User: The target is an XRE family transcriptional regulator from Campylobacterales, possibly just one domain, and the binder is an antibody Fv.

Target sequence: MNKEEFINRLKELNISKKEFSEMTDIPYSTINNWGTTRSDNKTLPVASWVESYLNYYEKAKKFDYIKKEVCGKC

Starting binder: VH: QVQLVQSGAEVKKPGASVKVSCKASGYPFIFSSINWVRQAPGQGLEWMGDIDIKSGKTQYDKKFQGRVTMTRDTSISTAYMELSRLRSDDTAVYYCARIAPFSPSPLILSVWGQGTTVTVSS VL: DIQMTQSPSFLSASVGDRVTITCRASQGISNNLAWYQQKPEKAPKRLIYAASRLQSGVPSRFSGSGSGTEFTLTISSLQPEDFATYYCQQALSSLRTFGQGTKLEIK

Predicted structure:
Amino acid sequence: MNKEEFINRLKELNISKKEFSEMTDIPYSTINNWGTTRSDNKTLPVASWVESYLNYYEKAKKFDYIKKEVCGKC
Amino acid sequence: QVQLVQSGAEVKKPGASVKVSCKASGYPFIFSSINWVRQAPGQGLEWMGDIDIKSGKTQYDKKFQGRVTMTRDTSISTAYMELSRLRSDDTAVYYCARIAPFSPSPLILSVWGQGTTVTVSS
Amino acid sequence: DIQMTQSPSFLSASVGDRVTITCRASQGISNNLAWYQQKPEKAPKRLIYAASRLQSGVPSRFSGSGSGTEFTLTISSLQPEDFATYYCQQALSSLRTFGQGTKLEIK
């Protein structure tokens, strides 16, 4: 995933970059550097595991919501 | 908000077992390792072992090998630590703490539970 | 196994003091070291990781330095909320090892 996709995905999930930093233990400055051009004119990519991580996060949140709605106070 | 919430305090007799729970929220539970660390009254931190949530693979400090079992239930984002054949010197606060495997420092305990006091007395 | 030794075990200091706590590893661990702060009846809180990286939300008066076998935690101007017990932890091996702790008390 590219930087634009990453930012849009965070917005969809209602997660700030700061919250993502806390969730993953990745420094905030590192997250901000994703998609920036380095001194060798190469772009620092979004880490390859991030898309899978956010997909699992979304599934877990949806599961918790459904479980709460179905059983009330589980 | 990343959070680990532990079960309540326990009072046990010597020879019994205790099972402490640690419920995770605010992150994808399977992308973590849950570590258990205990602290006897007035003493330092003592690492007991860990469990990789995705694989279920465990690693125990030799002091606890044969008495400790660490498990997890991914359906409820909860890790467990069970300590058997309790002795009075097992009286301690038991903490769970998480390691996020994709961090640049993946072996450092980033988020801690509030602790569970286990008292072993005759 | 990697042994972690902290010094001093106990330190008395006044508000505004510069405080240094040392942690030594029994073998080289590069920069694979964390520092934790623990206040009475609370869980430990991570201050420093990778020997010198400050955790988000930790005041800039805290700093870490060192590599290999010798590491320091420095508090540049001690505040009332900094009176606590401090632990180092090695992060090189999968077997986590803590130092024995340094209790920092008000003078």
């Amino acid at each position: 995933m590219n930087k634009e996709e990453f930012i849009n995905r965070l917005k969809e999930l209602n997660i700030s970059k700061k919250e993502f930093s806390e969730m993953t233990d990745i420094p905030y400055s590192t997250i901000n550097n994703w998609g920036t051009t380095r001194s060798d004119n190469k772009t620092l990519p979004v880490a390859s595991w991030v898309e899978s991580y956010l997909n699992y996060y979304e599934k877990a949140k949806k599961f918790d919501y459904i479980k709460k709605e179905v059983c009330g106070k589980c | 908000q990343v959070q680990l919430v532990q079960s309540g305090a326990e009072v046990k007799k010597p020879g019994a077992s205790v099972k402490v729970s640690c419920k995770a929220s605010g992150y994808p539970f399977i992308f973590s390792s849950i570590n258990w660390v205990r602290q006897a009254p007035g003493q330092g931190l003592e690492w007991m072992g860990d469990i990789d949530i995705k694989s279920g693979k465990t690693q125990y400090d030799k002091k606890f090998q044969g008495r400790v079992t660490m498990t997890r239930d991914t359906s409820i984002s909860t890790a467990y630590m069970e300590l058997s054949r309790l002795r009075s010197d097992d009286t301690a606060v038991y903490y769970c703490a998480r390691i996020a495997p994709f961090s640049p420092s993946p072996l450092i305990l980033s988020v801690w539970g509030q602790g569970t006091t286990v008292t072993v007395s005759s | 196994d990697i042994q972690m030794t902290q010094s001093p075990s106990f330190l008395s200091a006044s508000v505004g003091d510069r405080v240094t706590i040392t942690c030594r590893a029994s073998q080289g661990i590069s920069n694979n070291l964390a520092w934790y702060q623990q206040k009475p009846e609370k869980a430990p809180k991570r201050l420093i990781y990778a020997a010198s990286r400050l955790q988000s939300g930790v005041p800039s008066r805290f700093s870490g330095s060192g590599s290999g076998t010798e590491f320091t935690l420095t508090i540049s101007s001690l505040q009332p909320e900094d009176f606590a017990t401090y632990y180092c932890q090695q992060a090189l091996s999968s077997l986590r090892t803590f130092g024995q702790g340094t209790k920092l008390e008000i003078k």

What is the site like?

Model: It combines helical residues, including Glu22, Met23, Trp49, Ser52, Tyr53, Tyr56 and Tyr57, with a loop formed by Asp25, Ile26 and Pro27. All structures and binding effects here are computed predictions, not measurements.

Binder residues carry H: or L: for the heavy or light chain and are numbered sequentially along each. Unprefixed residues belong to the target. Each mutant is compared with the incumbent, the best design so far.

User: What does H:F31L in CDR-H1 do?

Model: It is predicted to bind more weakly than the starting design, which stays. Leucine replaces an aromatic ring with a smaller, branched group, but neither design docks reliably enough for contacts to explain the loss.

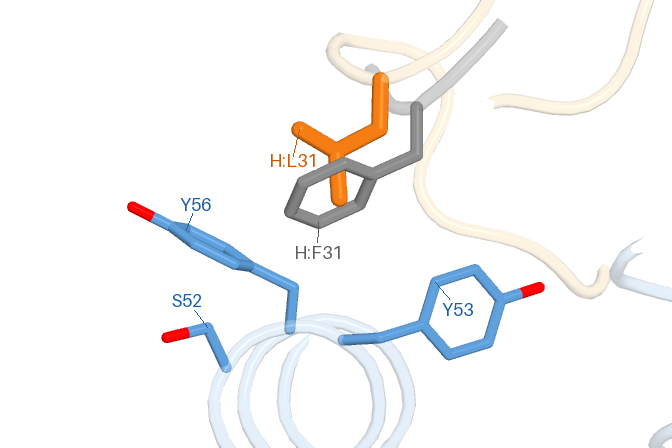
H:F31L with target Ser52, Tyr53 and Tyr56; close-ups show the old side chain in gray, the new in orange and target residues in blue. The close-ups each come from a single predicted structure, whose polar contacts are dashed; the text follows the consensus of the predictions, so the two can differ.

User: And H:Y27Q/H:S110A?

Model: Computed binding goes down, so the incumbent stands. CDR-H1 trades a ring for an amide and CDR-H3 loses a hydroxyl. With no dependable pose and two simultaneous substitutions, the cause remains open.

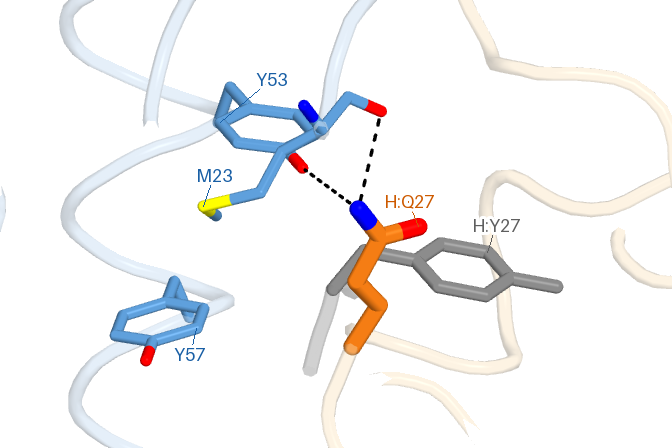
H:Y27Q with target Met23, Tyr53 and Tyr57.

User: How does H:F31Y/H:F102D/L:S56G fare?

Model: It scores below the incumbent and is dropped. It adds a hydroxyl in CDR-H1, replaces a CDR-H3 ring with an acid and removes a CDR-L2 side chain. Its placement is too uncertain to interpret.

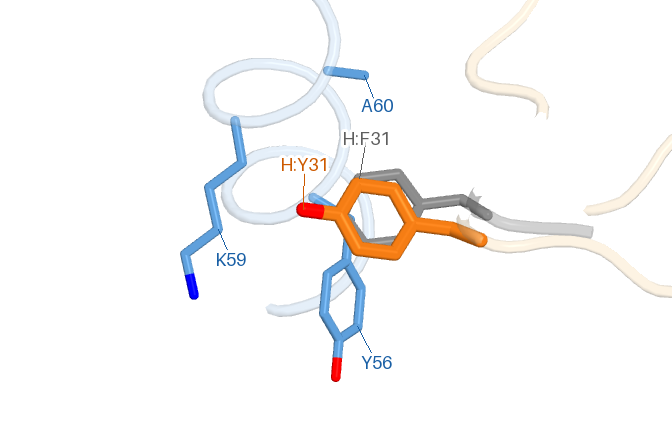
H:F31Y with target Tyr56, Lys59 and Ala60, the old binder superimposed on the new pose.

User: What about H:I30F/H:S55K/H:S110R?

Model: This mutant is predicted to bind more weakly, leaving the starting design in place. CDR-H1 gains a ring, while CDR-H2 and CDR-H3 gain positive charges, but there are no trustworthy contacts to compare.

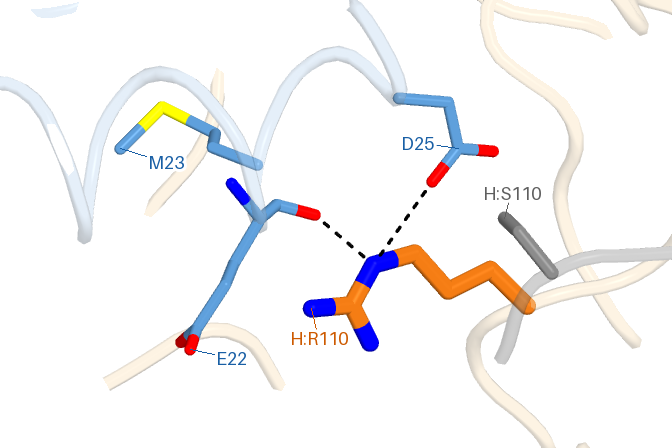
H:S110R with target Glu22, Met23 and Asp25.

User: What happens with L:Y49R, in the framework?

Model: The modelled interface improves, and this mutant becomes the incumbent. Where the tyrosine version has no settled pose, L:Arg49 forms a salt bridge with Asp25 and rests against Pro27. A long, positive side chain plausibly helps locate the antibody on this acidic loop.

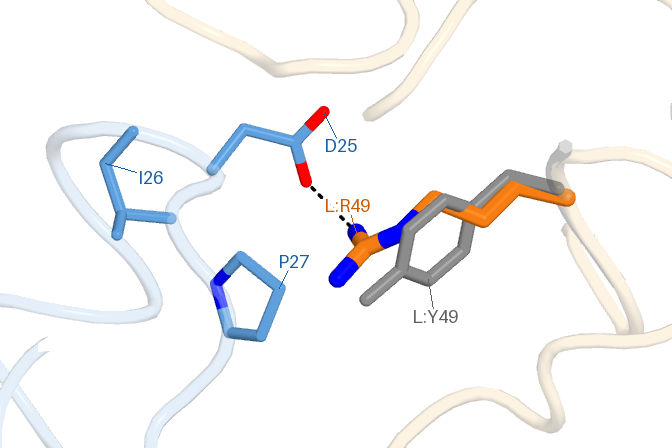
L:Y49R with target Asp25, Ile26 and Pro27.

User: And H:P28A/H:S32A in CDR-H1?

Model: Computed binding goes up, and both substitutions are carried forward. H:Pro28 lies against Tyr53, Tyr56 and Tyr57. H:Ala28 keeps the first two and adds a backbone hydrogen bond to Tyr53, although H:Phe102 loses its packing on that tyrosine. Unlike proline, alanine has a backbone NH to donate, which may explain the gain. Neither H:Ser32 nor H:Ala32 touches the target consistently, but the two substitutions' effects cannot be separated.

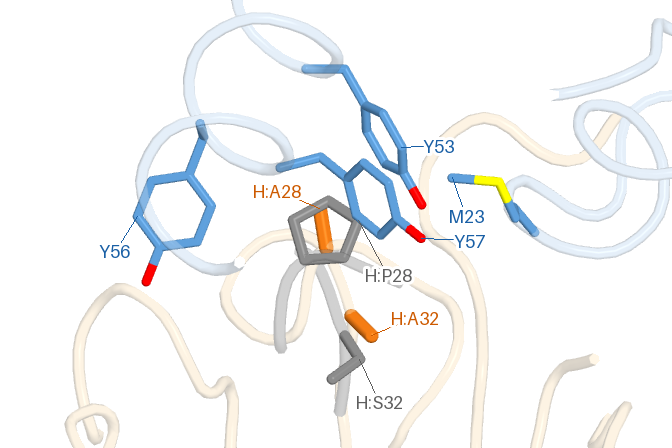
H:P28A/H:S32A with target Met23, Tyr53, Tyr56 and Tyr57.

User: What does H:F31L do in this background?

Model: It scores far below the incumbent, so phenylalanine stays. H:Phe31 packs against Ser52, Tyr53 and Tyr56, whereas the leucine mutant cannot be placed with confidence. A broad, flat ring probably fits this tyrosine-rich surface in a way leucine cannot.

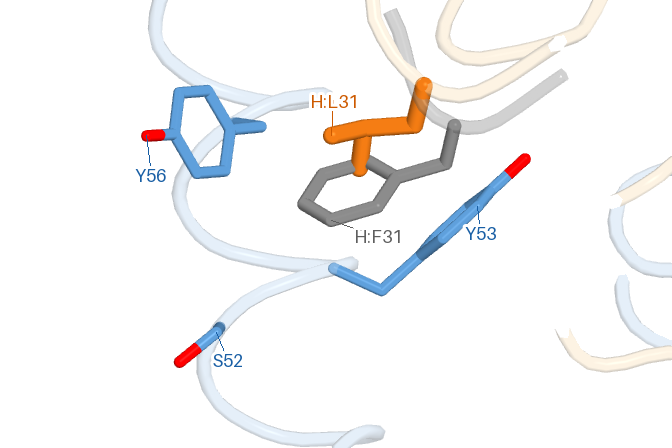
H:F31L with target Ser52, Tyr53 and Tyr56.

User: How about L:R53T in CDR-L2?

Model: Computed binding is essentially unchanged, and the incumbent stays. Neither side chain makes lasting contact with the target. Nearby, L:Arg49 gains a hydrogen bond to the Asp25 backbone and recovers its apparently intermittent salt bridge to that residue, without net benefit.

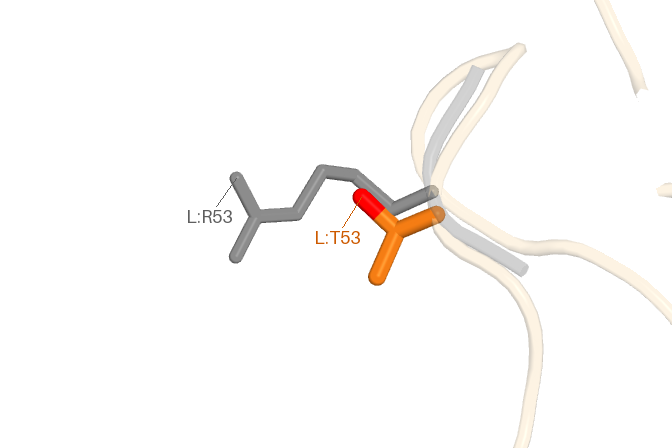
L:R53T, with no target residue near enough to draw.

User: What comes of H:I99S/H:L107H/H:S110N in CDR-H3?

Model: It is predicted to bind more tightly and takes over as the incumbent. H:Ser110 only grazes Asp25, while H:Asn110 packs against it and forms a hydrogen bond, perhaps because the longer amide reaches the acid more easily. The other two positions become more polar, with no persistent target contact before or after. The asparagine offers the visible explanation, but no mutant isolates it.

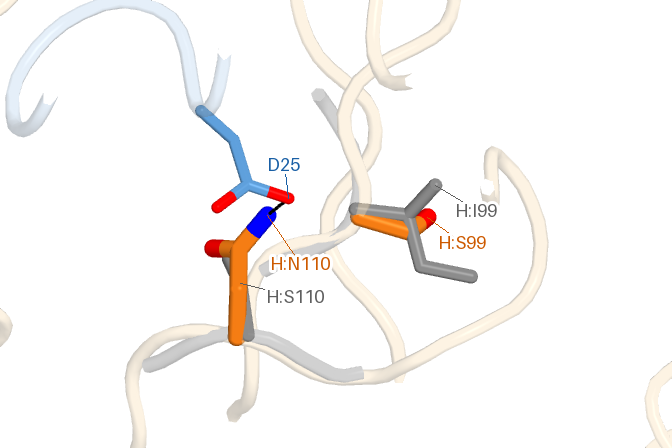
H:S110N/H:I99S with target Asp25.

User: And H:I108S in the same loop?

Model: It scores about level with the incumbent and is not kept. Neither the hydrophobic isoleucine nor the small, polar serine engages the target steadily. L:Arg49 again picks up its salt bridge and backbone hydrogen bond to Asp25, with no clear advantage.

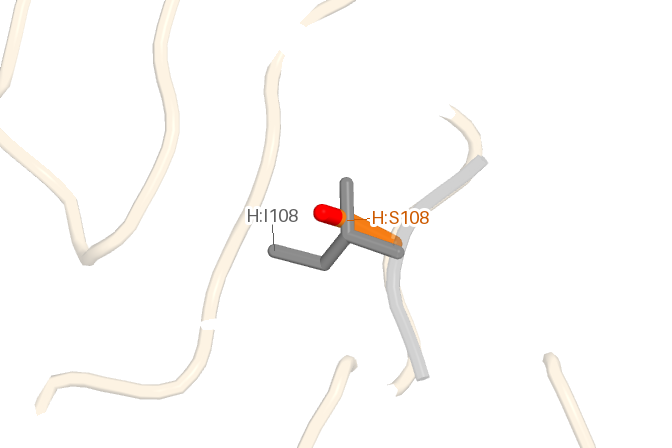
H:I108S, with no target residue within drawing range.

User: What does L:R53T do on this incumbent?

Model: The modelled interface holds steady, and the substitution is left out. Neither residue has a stable target partner, so this positive charge seems dispensable.

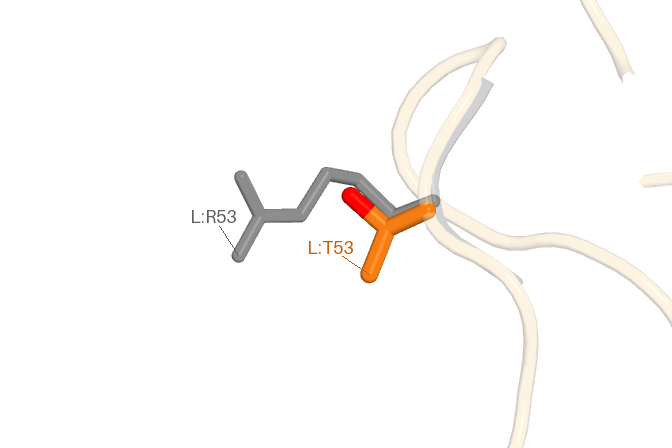
L:R53T, with no target residue close enough to show.

User: How does H:K54Y in CDR-H2 fare?

Model: Computed binding goes down sharply, and lysine stays. H:Lys54 has no regular target contact, yet exchanging its flexible, charged side chain for a bulky ring leaves no reliable pose. The contacts do not explain this.

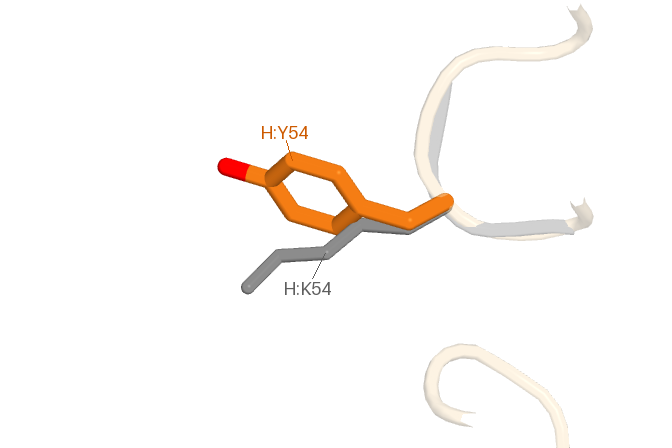
H:K54Y superimposed on the earlier design's pose, with no target residue near enough to draw.

User: What about H:I30L/H:F102E/L:R49Y?

Model: It is predicted to bind about as tightly as the incumbent, which remains. In CDR-H1, H:Leu30 rests on Tyr56 as isoleucine does. In CDR-H3, H:Glu102 preserves phenylalanine's packing against Trp49 and adds a hydrogen bond, plausibly to the indole NH. In the framework, L:Arg49 by now only brushes Pro27, as does the restored tyrosine. The arginine may therefore no longer be needed, though gains and losses could be cancelling.

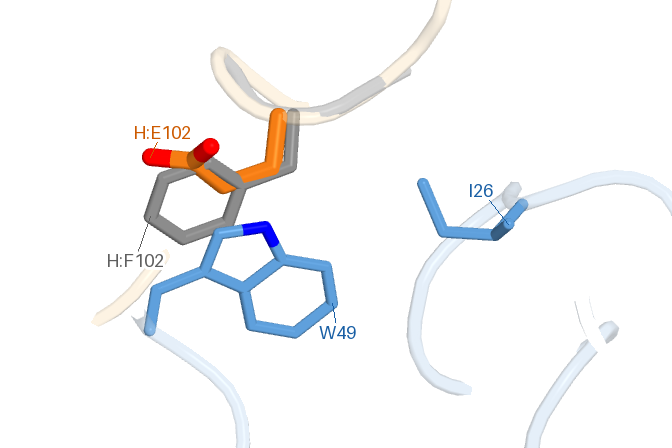
H:F102E with target Ile26 and Trp49.

User: And H:A28W/H:S103E?

Model: The modelled interface deteriorates greatly, so neither is adopted. In the incumbent, H:Ala28 sits against Tyr53 and Tyr56 with its backbone bonded to Tyr53, and H:Ser103 in CDR-H3 touches and hydrogen-bonds to Asp25. The mutant has no convincing pose. Tryptophan may crowd the tyrosines, glutamate may repel the aspartate, or both.

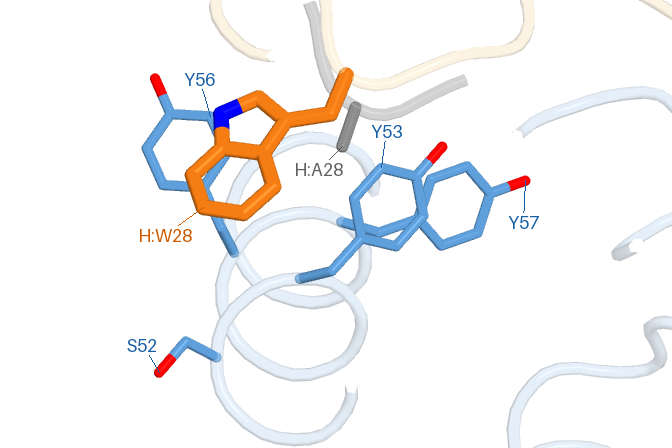
H:A28W with target Ser52, Tyr53, Tyr56 and Tyr57.

User: What happens with H:R98F/H:P104V in CDR-H3?

Model: It is predicted to bind far more weakly and is set aside. H:Arg98 hydrogen-bonds to the backbone of Glu22 and Met23, and H:Pro104 lies against Pro27, while the mutant's placement is uncertain. Phenylalanine's side chain cannot donate those bonds, and valine may loosen the loop. Either could account for the loss.

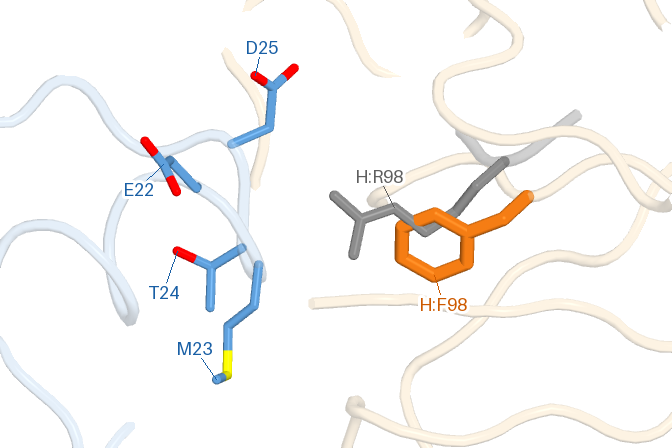
H:R98F with target Glu22, Met23, Thr24 and Asp25.

User: Which design is best overall?

Model: The one carrying H:P28A/H:S32A/H:I99S/H:L107H/H:S110N/L:Y49R. It scores far above the start, and its predicted interface is moderately confident.

Final sequence: VH: QVQLVQSGAEVKKPGASVKVSCKASGYAFIFASINWVRQAPGQGLEWMGDIDIKSGKTQYDKKFQGRVTMTRDTSISTAYMELSRLRSDDTAVYYCARSAPFSPSPHILNVWGQGTTVTVSS VL: DIQMTQSPSFLSASVGDRVTITCRASQGISNNLAWYQQKPEKAPKRLIRAASRLQSGVPSRFSGSGSGTEFTLTISSLQPEDFATYYCQQALSSLRTFGQGTKLEIK

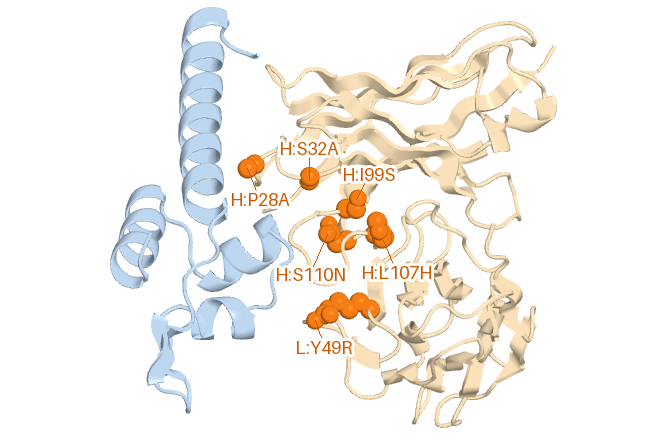
The whole final complex, with the target pale blue, the binder pale orange and side chains that differ from the start as orange spheres.

User: What does this target want from a binder?

Model: Against the helix bearing Tyr53 and Tyr56, the predictions favor a small residue with an available backbone NH, as in H:Ala28, an aliphatic one like H:Ile30, and the ring of H:Phe31.

Around Asp25, they favor neutral hydrogen-bond donors, H:Ser103 and H:Asn110, plus a positive charge. L:Arg49 helps early on, but framework L:Arg46 supplies the salt bridge in the final model.

Nearby, H:Arg98 donates hydrogen bonds to the target backbone, H:Val2 and H:Tyr27 offer hydrophobic surface to Met23, and H:Pro104 meets Pro27. H:Phe102 packs against Trp49, where glutamate also appears tolerated in one combination.

The predictions argue against leucine in place of H:Phe31 and tyrosine in place of H:Lys54. Less certainly, because the substitutions come in pairs, they also disfavor bulk at H:Ala28, an acid at H:Ser103, and replacing H:Arg98 or H:Pro104.